Side-chain edits to an antibody Fv modelled against ribosomal protein uL29

Target, large ribosomal subunit protein uL29 from Pseudomonadota: MKASELRGKDAAGLNQELSELLKAQFSLRMQKATQQLQNTSQLKKVRKDIARVQTVLTQKANAK

Starting Fv: VH: EVQLLESGGRLVQPGGSLTLSCAASGFTFSLVMMSWLRQAPGKGLEWVSGIMDDGSNTYYAASVKGRFTISRDNSKNTLYLQMNSLTADDTAVYYCAKTSPRLGDPGLFAYWGQGTLVTVSS VL: DIQMTQSPSTLSASVGDRVNITCRASQSVDDFLAWYQQKPGKAPKFLMYKASTLHTGVPSRFSGSGSGTEFTLTISSLQPDDFATYYCQHYWFPPFTFGQGTKVEIK

Predicted starting complex, target first:
């Protein structure tokens, strides 16, 4: 997910996206802990996506 | 302002049962995973149980699994902990806790209630 | 379950001292580590997450480092408000276990 796509969302939409990403990250951590995770690159991707959403939320808060 | 208020702690006999409540306000309760934690007198912190925002999944520490049940009523903004088969090892101050909206991680406890004391003694 | 071990259990220090508290996990928790401060009779105060990111309002004299299994909380110049018990806690997956605590006392 690109930062430009995220900037098109309002704060409520970004917080919803963040909530879904954090749930997904938690699920992936559980899969890794039980050795059920087949594609470990998914953890790196979700971590980057979370960071992008949090950065955009901070940018929107600062612009106001 | 986030407020978490635990209630229901009291003296109970070993083998007894007790339900704790946590009244929540100042945030959208239905969007936040909630947890119970405890601290025995003079001892460290212990995470006890957690429940997803919609109640779909529950998690327990090994020391309480099978004896404690976490639940929530999102229409009443209330978190519950049903405690059964209590032993002296369950004597503690019990806290309800939550993450912050920006952190969002279910294992981060940014806000805590004041706690309610449960004493299990003969 | 992942066990968290803190050292030292108790630390005596003077105002102005540099203080280091170590936390070790029994298996890797990546950087999913938080630190809490607790004073007697009060609920814990959230200090830090992701091993090194300060929570809003936490003074800059607090810093954190580490990843994997070894972590350190540093107070660069101890202040009177910093005499408390400190806990590390992993949040990699449930159960979310805490270290046993490090009590920082006035010398």

The site was helical, with nonpolar Leu22, Phe26 and Met30 among basic Lys23, Arg29 and Arg47. Binder residues are marked HC (heavy chain) or LC (light chain), unmarked residues are the target's, and numbering is sequential along each chain. No binding measurements were used; every structure and effect was predicted.

The first variant was HC p.Tyr59Phe/LC p.Phe93Ala, whose original residues lay against Phe26 and Ala33, respectively. Computationally, it bound more favorably than the start and became the reference, the design carried forward. HC Phe59 reached Phe26 and Met30, LC Ala93 only grazed Arg29 and Ala33, and HC Arg102 lost contacts with Gln54, Leu57 and Thr58. These changes did not readily explain the gain.

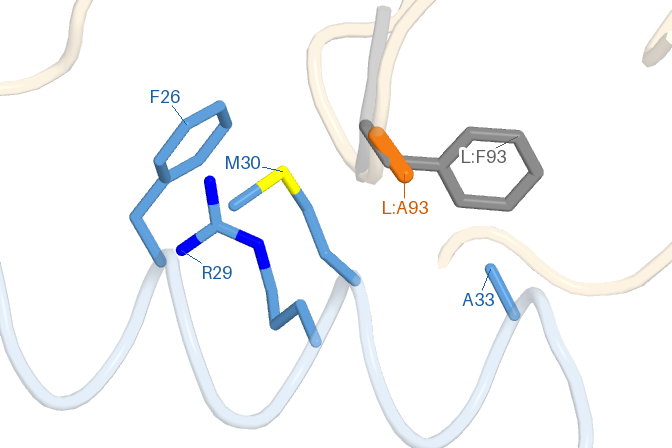
LC p.Phe93Ala (old side chain gray, new orange) beside target Phe26, Arg29, Met30 and Ala33 (blue). Dashes in these pictures mark polar contacts in a single prediction; some don't hold up in repeat predictions, and the text doesn't count them.

In LC p.Asp31Ala/p.Phe32Met/p.Lys50Arg/p.Pro94Asp, the aspartate had paired with Arg47, the lysine had sat near that same charge, the phenylalanine had touched Gln25 and Arg29, and the proline Phe26 and Met30. Per the model, the edits probably lowered affinity greatly. No reliable pose emerged; losing a salt bridge and placing charge beside nonpolar residues may both have contributed.

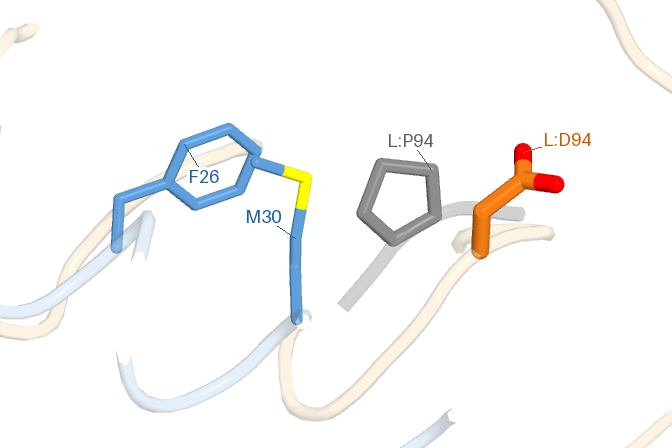
LC p.Pro94Asp, overlaid on the earlier pose, with Phe26 and Met30.

HC p.Asp105Met replaced a salt-bridge partner of Arg29. Introduced into the binder, it severely compromised predicted affinity. The Fv could not be placed with confidence, suggesting that this reference depended on the charge pair.

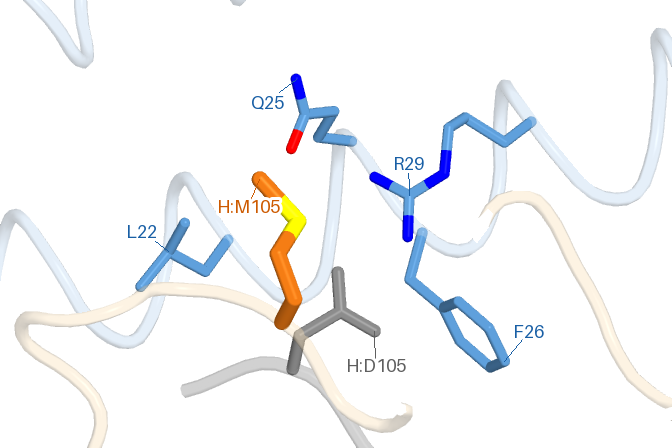
HC p.Asp105Met with Leu22, Gln25, Phe26 and Arg29.

LC p.Phe32His changed the ring lying against Gln25 and Arg29. Computationally, this variant bound far less favorably than the reference. Its pose was uncertain, but the smaller, more polar histidine may have offered the arginine a poorer packing surface.

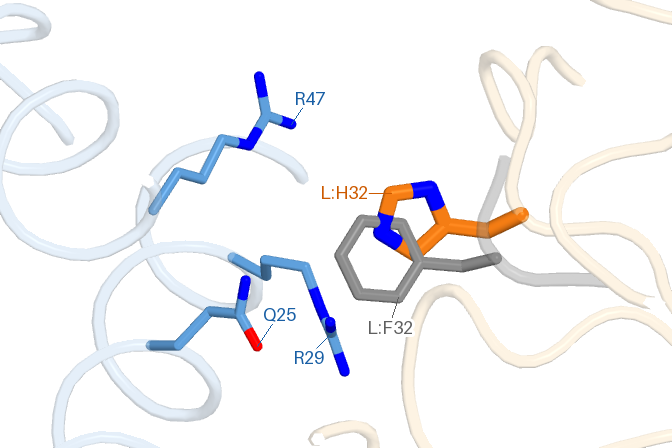
LC p.Phe32His with Gln25, Arg29 and Arg47.

HC p.Arg102Gln/p.Gly104Lys/LC p.Phe32Ile/p.Pro94Leu altered two HC residues that brushed Leu22, along with LC contacts to Gln25, Arg29, Phe26 and Met30. Per the model, affinity probably fell sharply. Without a dependable pose, no single cause could be assigned, although LC Phe32 had again been removed.

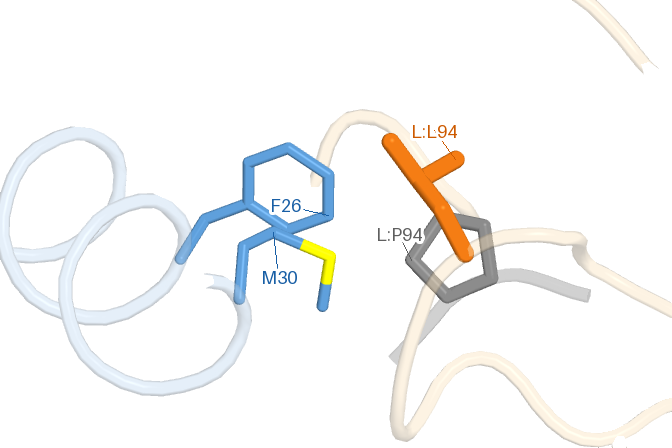
LC p.Pro94Leu with Phe26 and Met30.

HC p.Met52Tyr/LC p.Phe96Val exchanged two residues that rested on Phe26. Together they gave a predicted affinity that was badly compromised. The binding mode was unresolved; enlarging one neighbor while shrinking another may have spoiled the fit around the target's ring.

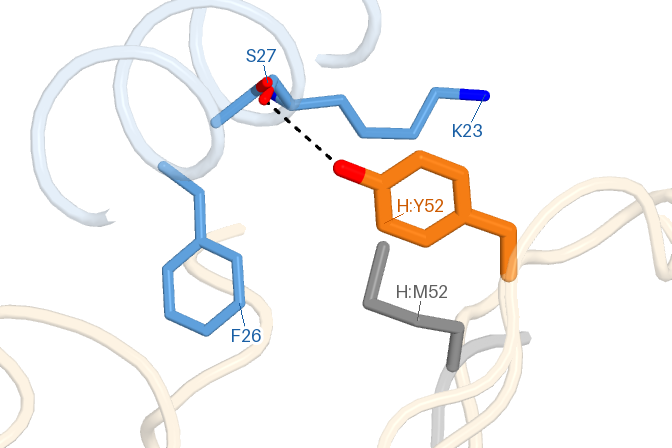
HC p.Met52Tyr with Lys23, Phe26 and Ser27.

LC p.Ala93Asp added charge where alanine had grazed Arg29 and Ala33. Computationally, the variant bound much less favorably than the reference. No trustworthy pose was found. Despite the basic residues nearby, a carboxylate close to Met30 and Ala33 may have been costly to strip of water.

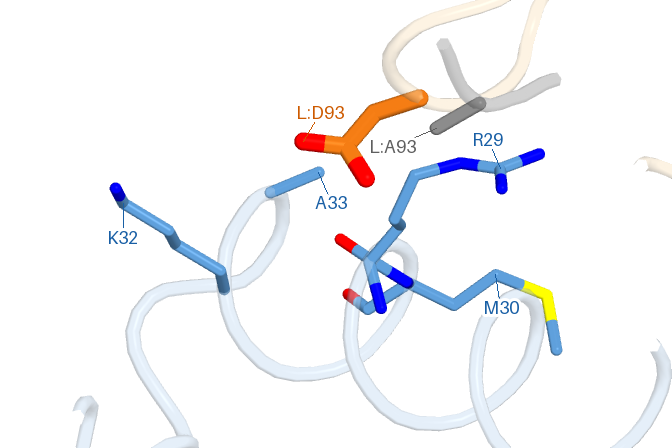
LC p.Ala93Asp, overlaid on the earlier pose, with Arg29, Met30, Lys32 and Ala33.

HC p.Pro106Phe/LC p.Pro94Ser replaced two prolines that contacted Phe26, the latter also Met30. Per the model, the pair probably lowered affinity. HC Phe106 spanned Leu22, Lys23 and Phe26, and LC Ala93 reached Met30, but LC Ser94 kept only Met30. Lost packing on Phe26, or lost loop rigidity, may have outweighed the additions.

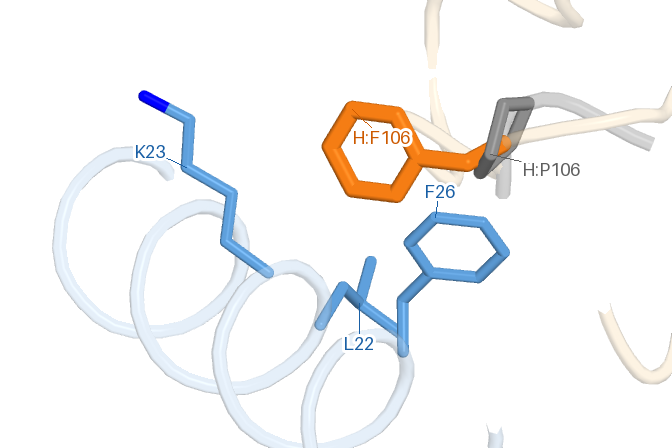
HC p.Pro106Phe with Leu22, Lys23 and Phe26.

In HC p.Met33Phe/p.Phe59Tyr/p.Pro101Leu/p.Pro106Phe, the methionine had touched Lys23, the phenylalanine Phe26 and Met30, and HC Pro106 Phe26, while HC Pro101 had no stable partner. The edits gave an improved predicted affinity, and this variant became the reference. HC Leu101 lay along Asn15, Leu18 and Ser19, and HC Phe106 covered Leu22, Lys23 and Phe26. HC Tyr59 kept both partners, HC Phe33 made no lasting contact, and LC Ala93 gained Met30. Broader coverage of the helix plausibly helped, though no edit was isolated.

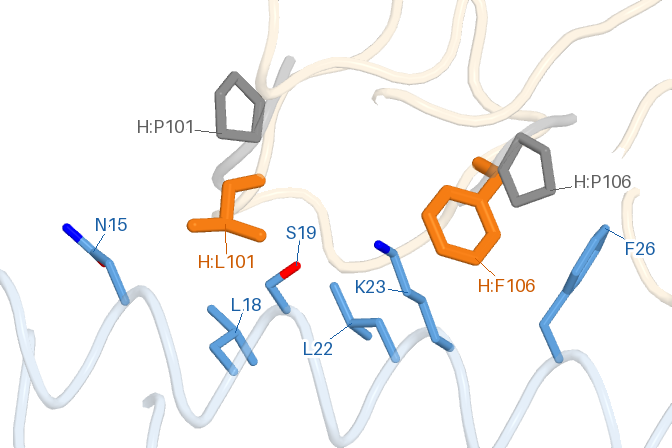
HC p.Pro101Leu/p.Pro106Phe with Asn15, Leu18, Ser19, Leu22, Lys23 and Phe26.

HC p.Met52Trp/p.Asp53Leu/p.Asp105Thr/LC p.Phe32Tyr removed the aspartates paired with Lys23 and Arg29, and enlarged the methionine on Lys23 and Phe26 and the ring on Gln25 and Arg29. Computationally, binding was far less favorable than for the reference. The pose was indeterminate, leaving crowding and lost charge pairing as possible causes.

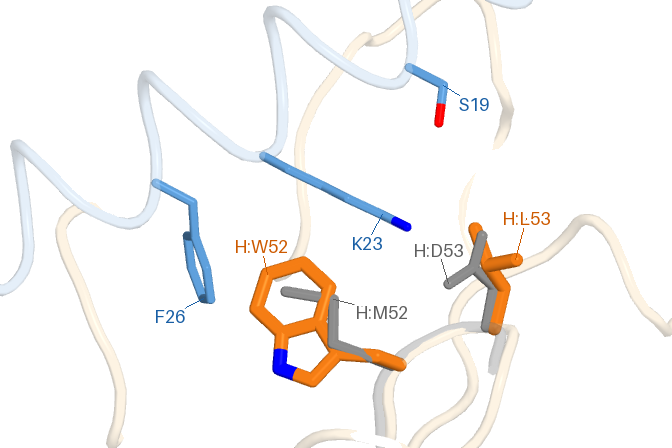
HC p.Met52Trp/p.Asp53Leu, overlaid on the earlier pose, with Ser19, Lys23 and Phe26.

HC p.Asp105Met was then made in the current reference, again removing the salt bridge to Arg29. Per the model, it probably boosted affinity, and it was carried forward. HC Met105 settled against Leu22 and Lys23, while HC Met52 lost Phe26. The same edit had earlier been very damaging; the neighboring HC Leu101 and HC Phe106 may now have anchored the loop well enough for nonpolar packing to replace the charge pair.

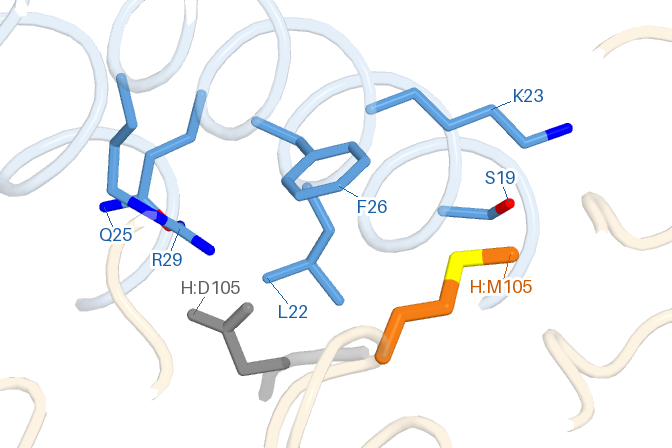
HC p.Asp105Met with Leu22, Lys23, Phe26 and Arg29.

HC p.Leu101Pro/p.Arg102Leu/p.Met105Asp/LC p.Ala93Phe reverted three positions with contacts between Asn15 and Met30. It also replaced HC Arg102, which by now hydrogen-bonded to Gln54 and Thr58 and leaned on Leu57. The resulting predicted affinity was severely compromised. HC Asp105 regained Arg29 and LC Phe93 touched Met30 and Ala33, but HC Pro101 scarcely met the target, HC Leu102 kept only a backbone hydrogen bond to Gln54, and LC Pro94 lost Met30. The restored salt bridge apparently could not offset these losses.

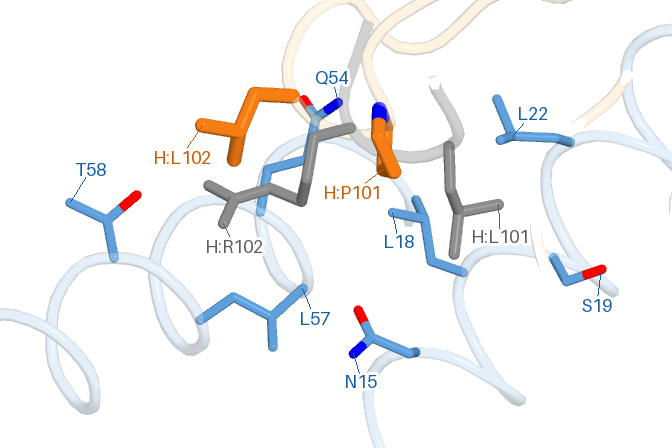
HC p.Leu101Pro/p.Arg102Leu with Asn15, Leu18, Ser19, Gln54, Leu57 and Thr58.

LC p.Ala93Phe alone enlarged a residue that sat against Met30. Computationally, this variant bound unfavorably compared with the reference. The ring touched Ala33 instead, and LC Trp92 lost Lys32, suggesting that bulk here disturbed the seating of the loop.

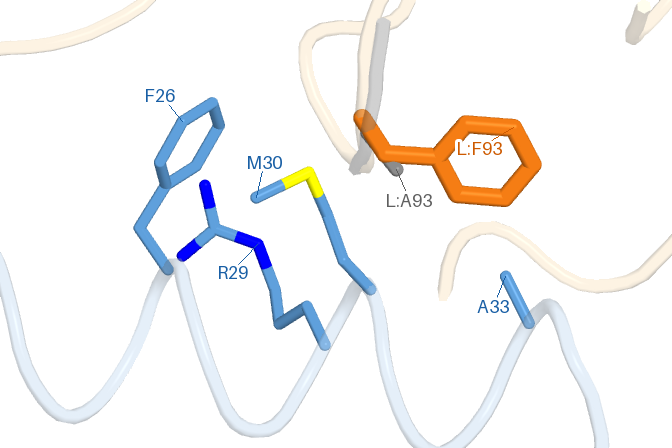
LC p.Ala93Phe with Phe26, Arg29, Met30 and Ala33.

HC p.Arg102Ser/LC p.Lys50Trp/p.Trp92Glu/p.Phe96Tyr changed the arginine on Gln54, Leu57 and Thr58, the lysine near Arg47, the tryptophan on Arg29 and Lys32, and the phenylalanine on Phe26. Per the model, affinity probably dropped steeply. HC Ser102 retained only a backbone hydrogen bond to Gln54, LC Trp50 found no stable partner, LC Tyr96 merely skimmed Phe26, and LC Phe32 lost Gln25. New salt bridges (LC Glu92 to Arg29, LC Asp30 to Lys32) and contact between HC Leu101 and Leu22 seemingly did not compensate.

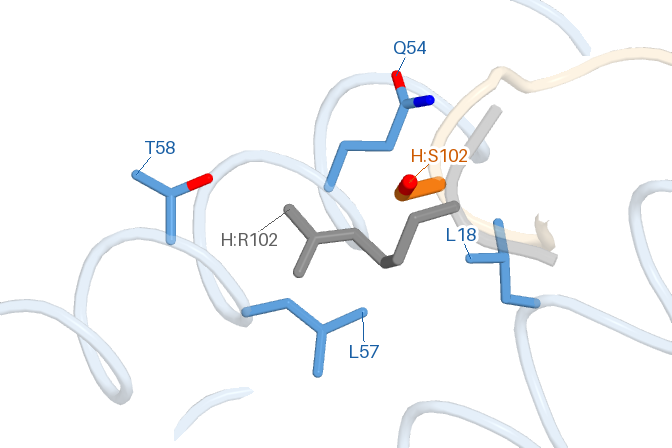
HC p.Arg102Ser with Leu18, Gln54, Leu57 and Thr58.

HC p.Leu101Pro/p.Arg102Glu/p.Gly104Leu/LC p.Pro94Val replaced the residues engaged around Leu18 and Gln54, a glycine brushing Leu22, and the proline on Phe26 and Met30. Introduced together, the edits greatly compromised predicted affinity. None of the new HC residues held a contact, HC Met105 lost Leu22 and Lys23, LC Val94 kept only Met30, and LC Phe32 lost Gln25. Much of the HC loop appeared to have disengaged.

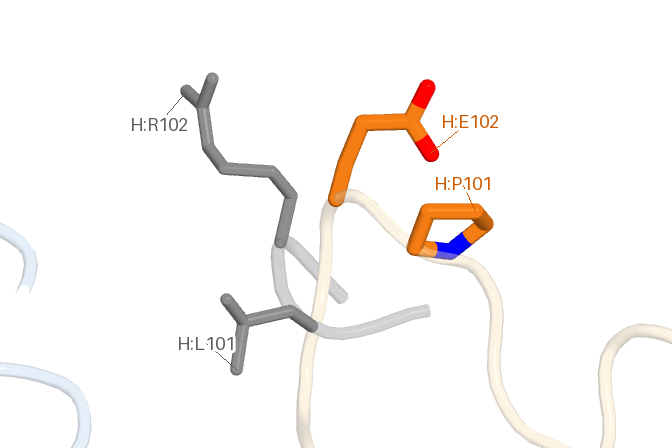
HC p.Leu101Pro/p.Arg102Glu, with the old binder overlaid on the new pose and no target residue near enough to draw.

LC p.Phe32Asn/p.Ala93Trp exchanged the ring on Gln25 and Arg29 and the alanine on Met30. Computationally, the variant bound far less favorably than the reference. LC Asn32 hydrogen-bonded to Arg29, as did HC Asp53 to Ser19, and LC Trp93 touched Met30 and Ala33. However, LC Tyr91 lost its backbone hydrogen bond to Arg29 and HC Met105 left Leu22 and Lys23, suggesting a shift felt across both chains.

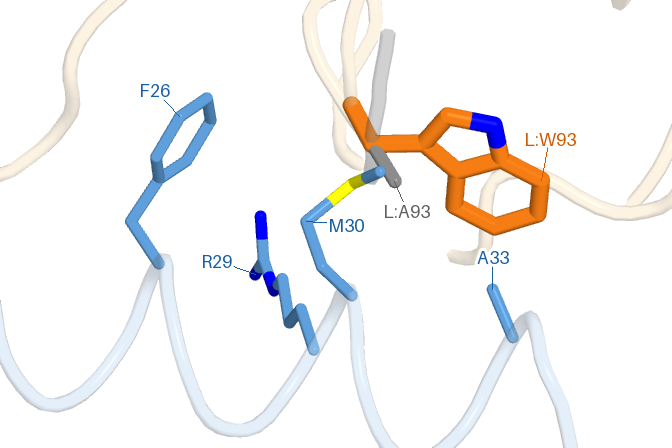
LC p.Ala93Trp with Phe26, Arg29, Met30 and Ala33.

The best design overall carried HC p.Met33Phe/p.Pro101Leu/p.Asp105Met/p.Pro106Phe/LC p.Phe93Ala. Its interface was modelled with confidence, and it was predicted to bind far better than the start.

Final Fv: VH: EVQLLESGGRLVQPGGSLTLSCAASGFTFSLVFMSWLRQAPGKGLEWVSGIMDDGSNTYYAASVKGRFTISRDNSKNTLYLQMNSLTADDTAVYYCAKTSLRLGMFGLFAYWGQGTLVTVSS VL: DIQMTQSPSTLSASVGDRVNITCRASQSVDDFLAWYQQKPGKAPKFLMYKASTLHTGVPSRFSGSGSGTEFTLTISSLQPDDFATYYCQHYWAPPFTFGQGTKVEIK

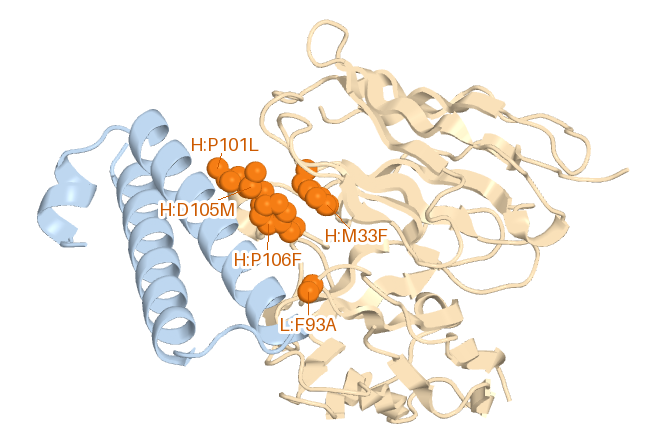
The final complex, with the target pale blue, the binder pale orange and side chains that differ from the start as orange spheres.

The predictions favored nonpolar coverage of the helix from Asn15 to Met30. HC Leu101, HC Met105 and HC Phe106 lay along it, although the methionine helped only after the set of edits that included the other two. HC Tyr59, LC Pro94 and LC Phe96 surrounded Phe26, aromatic LC Phe32 and LC Trp92 lay against Arg29, and LC position 93 was best small and uncharged. Polar contacts completed the site, with HC Arg102 on Gln54 and Thr58, HC Asp53 on Lys23 and LC Asp31 on Arg47.

Single edits argued against histidine at LC position 32 and against aspartate or phenylalanine at LC position 93. Every variant that replaced LC Phe32, LC Pro94 or HC Arg102 was also predicted to bind worse, though the last two were changed only in combination. Overall, the predictions disfavored trading established packing for additional salt bridges or hydrogen bonds.